Q: What surface does this antibody Fv cover on its target, an EthD domain-containing protein from Mesorhizobium?

A: A mostly helical face with an adjoining strand, mixing charged and hydrophobic side chains. All structures and outcomes here are computed, not measured: each effect comes from comparing how predicted interfaces score.

Q: The target is MAKMLVIYKTPADPAAFDRHYFDIHLPLAKQLPGLRRYDVSKRPIVSLSPGEIPYIVATLYFDSLDAIRAAFASEIGKACAVDRRKYAPEDDDVMMLLFDSEAM

The starting design is VH: EVQLVESGGGVVQPGGSLRLSCVASGFTFSKHAMNWVRQAPGKGLEWVAFVLSINGTKYYAESVRGRFTISRDDSKNTVFLQMDSLRPEDTAIYYCAKEGKYYEDGSFSSYFDHWGQGTLVTVSS VL: QSALTQPASVSGSPGQSITISCTGTSSYSISFRYVSWYRQHPGEAPKAIIFDNSKRPSGISNRFSGSKFGNTASLTISGLQAEDEADYYCAALDFFARMLFGGGTKVTVL

Numbering is sequential along each chain; residues without VH or VL are the target's. What does VH I54->R in CDR-H2 do, together with VH E99->Q in CDR-H3?

A: The variant is far inferior to the start by the score. VH I54 originally rests against E75 and I76, and VH E99 forms a salt bridge with K78. Burying arginine or removing that charge pairing could be costly, but no reliable pose emerges to show which.

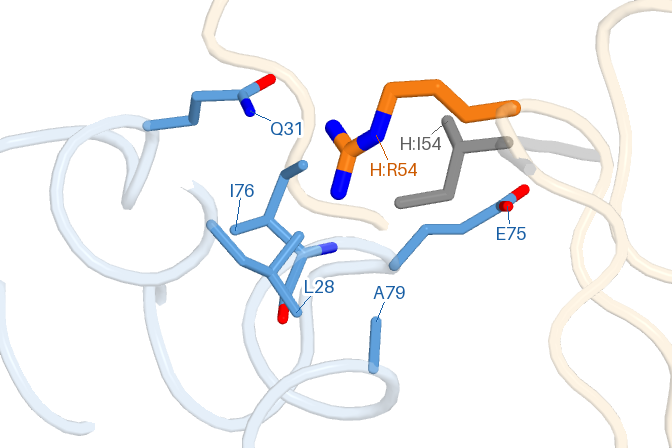
VH I54->R overlaid on the earlier pose near E75, I76 and A79, with the old side chain gray, the new orange and the target blue. These views use one predicted model apiece and draw its polar contacts as dashes; some don't hold up in repeat predictions, and the text doesn't count them.

Q: What about VL R33->L and VL Y34->S in CDR-L1?

A: This one is superior by the score and becomes the running best, so both changes carry forward. VL S34 hydrogen-bonds to R69, replacing tyrosine's packing against R69 and A73. VL R33 has no stable contact, and leucine only grazes R69. Less bulk and less positive charge may both suit this arginine.

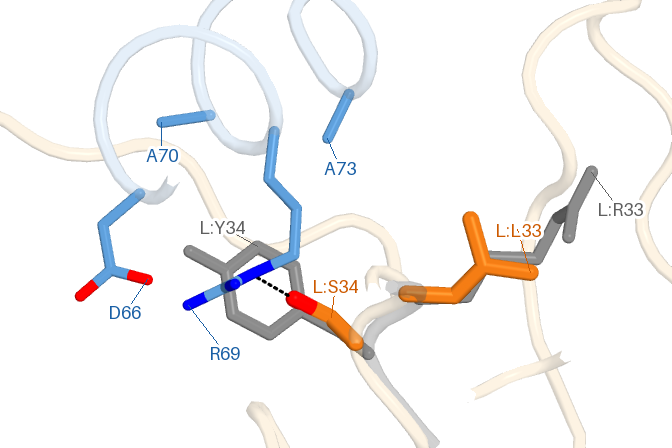
VL Y34->S and VL R33->L beside D66, R69, A70 and A73.

Q: And VH S53->M in CDR-H2 with VH S110->G in CDR-H3?

A: The score rates it inferior to the running best. Both serine side chains lose hydrogen bonds, VH S53 to E75 and VH S110 to K78. Methionine keeps the backbone bond and leans on E75, but probably cannot replace a hydroxyl beside a carboxylate.

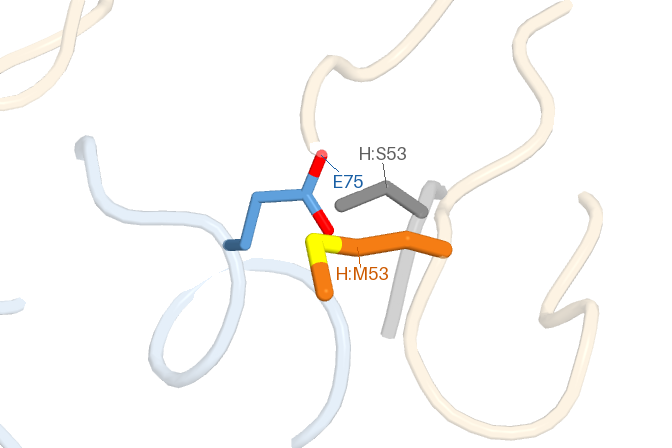
VH S53->M beside E75.

Q: How do VH S107->E and VH F108->N fare in CDR-H3?

A: They are about level with the running best and are not kept. Asparagine retains phenylalanine's contact with S74 but not P33, while VH 107 is marginal with either side chain. New packing of VL F95 against I68 may offset the loss.

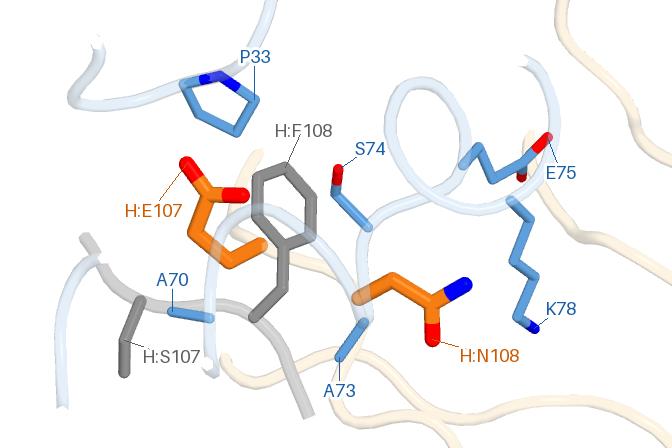
VH F108->N and VH S107->E near P33, A70, A73 and S74.

Q: What follows from VH H32->Y in CDR-H1 and VL F32->L in CDR-L1?

A: A superior score, and a new running best carrying both. Direct contacts explain little: VH 32 still just brushes E75, and VL 32 still lies against L65. The smaller leucine may let neighbours settle, since VH F108 gains a backbone hydrogen bond to R69 and VL F95 reaches I68.

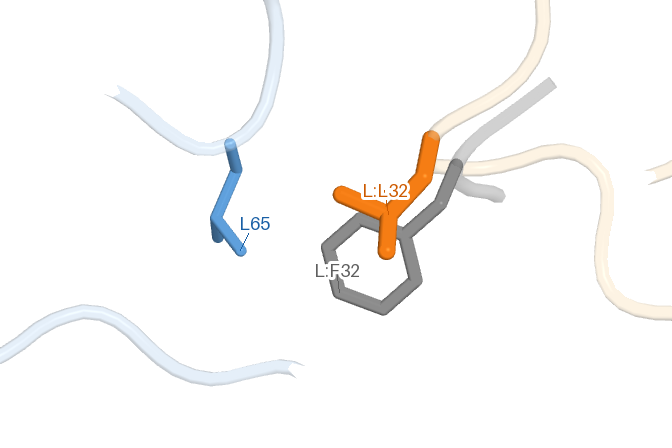
VL F32->L beside L65.

Q: Suppose VH S53->R comes with VL L32->Y?

A: That is inferior by the score. Arginine trades serine's side-chain hydrogen bond for a salt bridge to E75, and tyrosine adds L98 to the L65 contact. However, backbone bonds from VH A33 to E75 and VH F108 to R69 disappear, suggesting that the added bulk displaces neighbours.

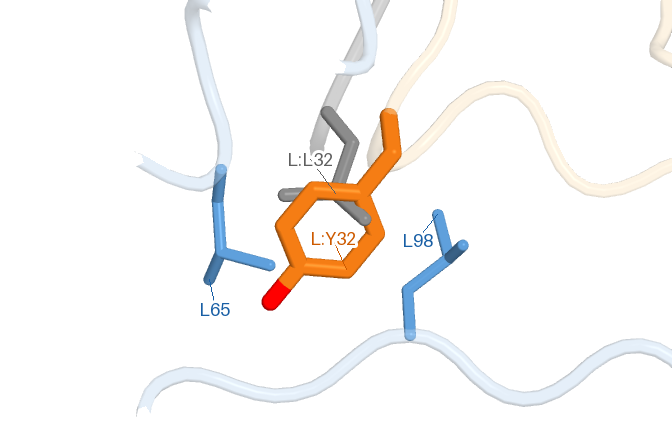
VL L32->Y with L65 and L98.

Q: What of VH Y103->W in CDR-H3 and VL A97->Q in CDR-L3?

A: The variant scores as far inferior. Neither ring at VH 103 holds a target contact. Glutamine keeps alanine's contact with K78, adds A81 and hydrogen-bonds to the F72 backbone, but VL L93 comes away from K78. Crowding is possible, though the contacts hardly explain so large a drop.

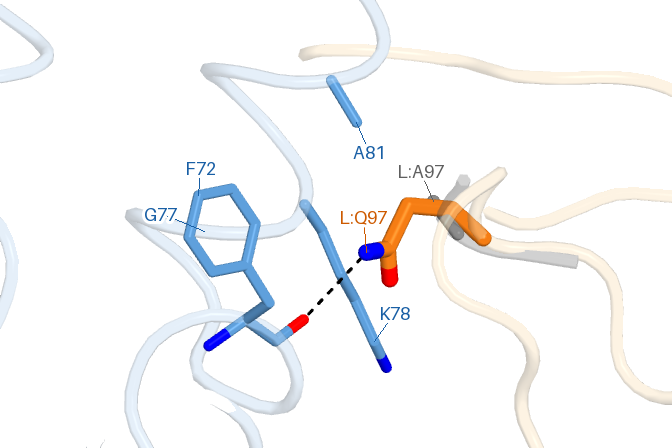
VL A97->Q among F72, G77, K78 and A81.

Q: And VH K101->G in CDR-H3 with VL L32->G?

A: By the score, the pair is inferior. VH 101 has no lasting contact either way. Glycine at VL 32 gives up the hydrophobic contact with L65, and VH F108 loses its bond to R69. Two glycines may also loosen the loops.

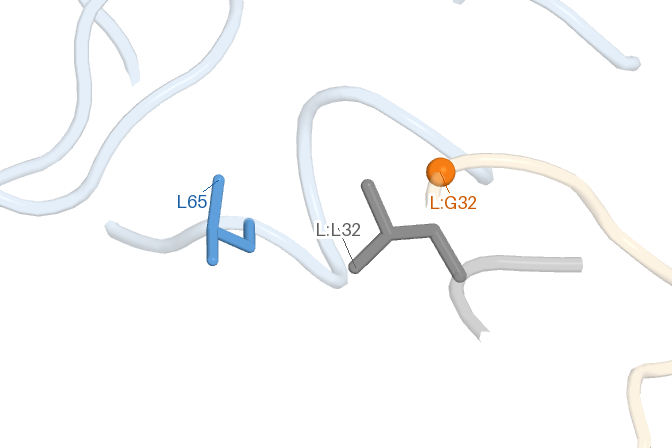
VL L32->G beside L65.

Q: How about VH I54->V and VH F108->Y?

A: The score is essentially unchanged, so the running best stays. The shorter valine holds E75 but loses I76. Tyrosine keeps the R69 backbone bond and S74 contact while releasing P33, A70 and A73. A new hydrogen bond from VH S107 to R69 may compensate.

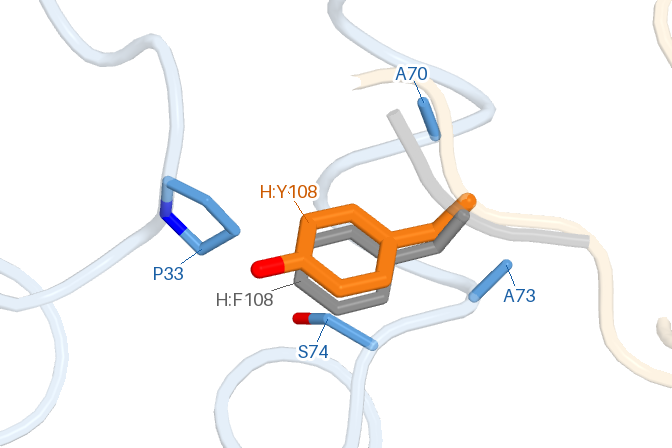
VH F108->Y near P33, A70, A73 and S74.

Q: What happens with VH Y59->N in CDR-H2 and VH S109->V in CDR-H3?

A: The result is superior by the score, and both enter the running best. Asparagine keeps tyrosine's contact with V82 but drops its packing and hydrogen bond with R85. That arginine now forms a salt bridge with framework VH E62, perhaps because the ring is gone; it leaves VL R98, though it nears VH R65. VH V109 only skims R69 and A73, so its share is unclear.

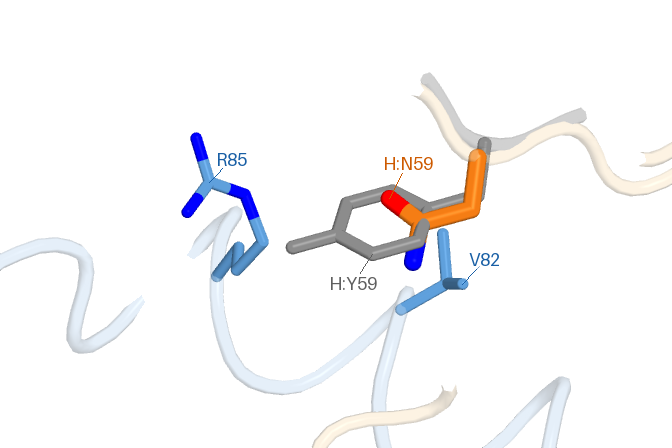
VH Y59->N with V82 and R85.

Q: What about VH S53->G with VL F95->E in CDR-L3?

A: Far inferior, by the score. VL F95 nestles against I68, R69, F72 and L98; glutamate abandons this largely hydrophobic patch, pairing with R84 but approaching the like-charged D91. Glycine also removes the side-chain bond to E75.

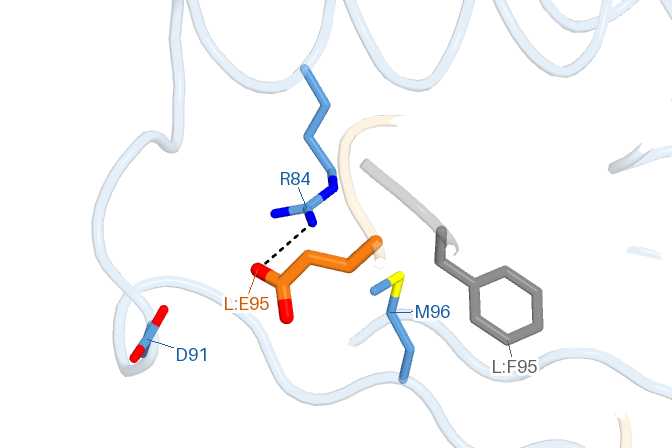
VL F95->E near R84, D91 and M96, with the old binder overlaid on the new pose.

Q: And VL F95->E with VH S107->R instead?

A: This variant is also far inferior. Glutamate again leaves the patch and sits near D91. Arginine forms a salt bridge with D66, but replaces serine's hydrogen bond to R69 with likely repulsion.

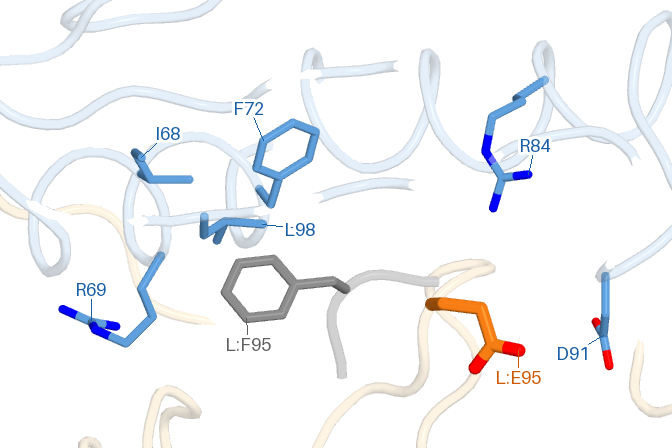
VL F95->E with I68, R69, F72, R84, D91 and L98.

Q: How does VH S53->G do alongside VL L32->F?

A: It earns an inferior score. Phenylalanine meets L65 as leucine does, while VL F95 slips off R69. Glycine keeps only the backbone bond to E75, so the missing hydroxyl may contribute.

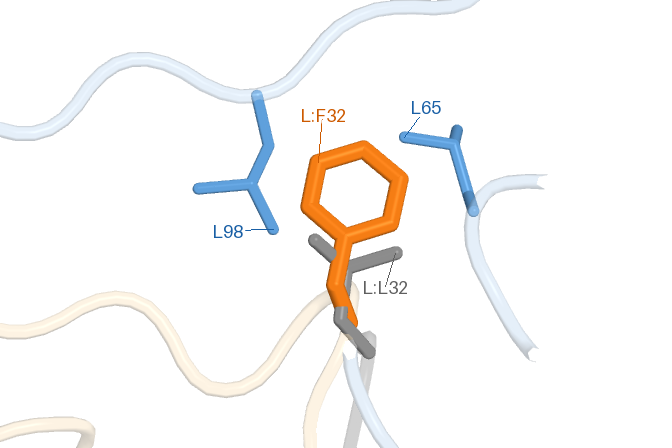
VL L32->F with L65 and L98.

Q: And VH V109->S with VL L32->F?

A: These reversions are inferior by the score. VL 32 still touches L65 and VH 109 stays peripheral, but VH F108 loses its R69 bond, and both it and VL L93 leave A73. Either change could be unsettling that packing.

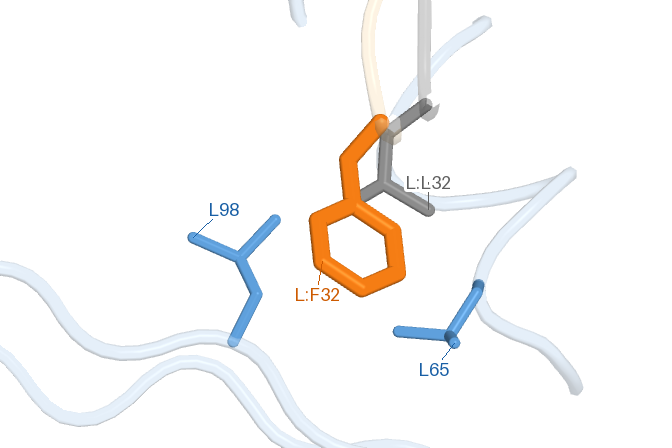
VL L32->F next to L65 and L98.

Q: What does VH S107->R give with VL F95->K?

A: A far inferior variant by the score. Lysine hydrogen-bonds with R84, D91 and V94 but vacates phenylalanine's patch, and VH R107 puts positive charge beside R69. Both charges at VL 95 fare badly, pointing to the lost hydrophobic packing, although neither appears alone.

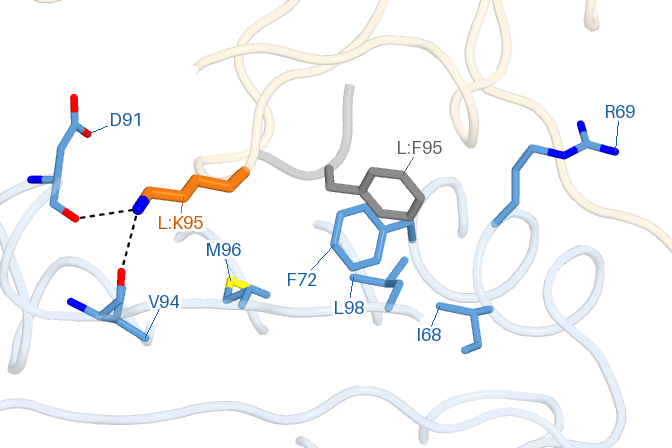
VL F95->K among I68, F72, D91, V94, M96 and L98.

Q: Which design is best overall?

A: The one combining VH H32->Y, VH Y59->N, VH S109->V, VL F32->L, VL R33->L and VL Y34->S. It is far superior to the start by the score, with a confidently predicted interface.

Its sequence is VH: EVQLVESGGGVVQPGGSLRLSCVASGFTFSKYAMNWVRQAPGKGLEWVAFVLSINGTKNYAESVRGRFTISRDDSKNTVFLQMDSLRPEDTAIYYCAKEGKYYEDGSFVSYFDHWGQGTLVTVSS VL: QSALTQPASVSGSPGQSITISCTGTSSYSISLLSVSWYRQHPGEAPKAIIFDNSKRPSGISNRFSGSKFGNTASLTISGLQAEDEADYYCAALDFFARMLFGGGTKVTVL

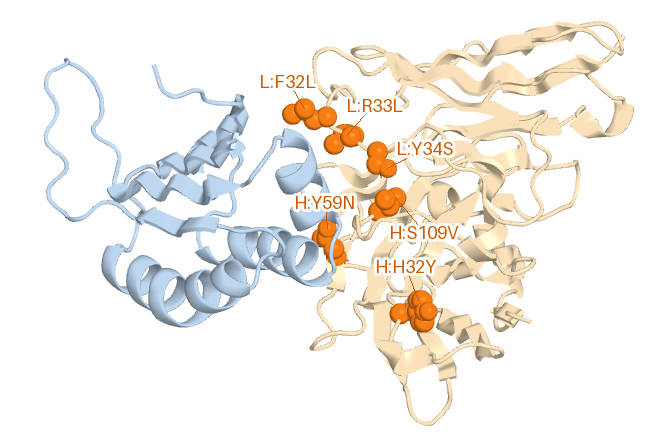
The whole final complex, target pale blue and binder pale orange, with side chains that differ from the start as orange spheres.

Q: What does this target want from a binder?

A: Changes come in pairs, so individual preferences are inferred. The predictions favor aromatic VL F95 against I68, R69, F72 and L98, with mid-sized hydrophobic VL L32 on L65. Around E75 they favor backbone hydrogen bonds, the small hydroxyl of VH S53 and aliphatic VH I54 or valine. Acidic VH E99 and VH E62 meet K78 and R85, while compact VL S34 and VH N59 suit R69 and V82. VH 108 tolerates variety. The predictions disfavor charge at VL 95, arginine at VH 107 beside R69, rings or glycine at VL 32, replacing VH S53 and, more tentatively, enlarging VL A97.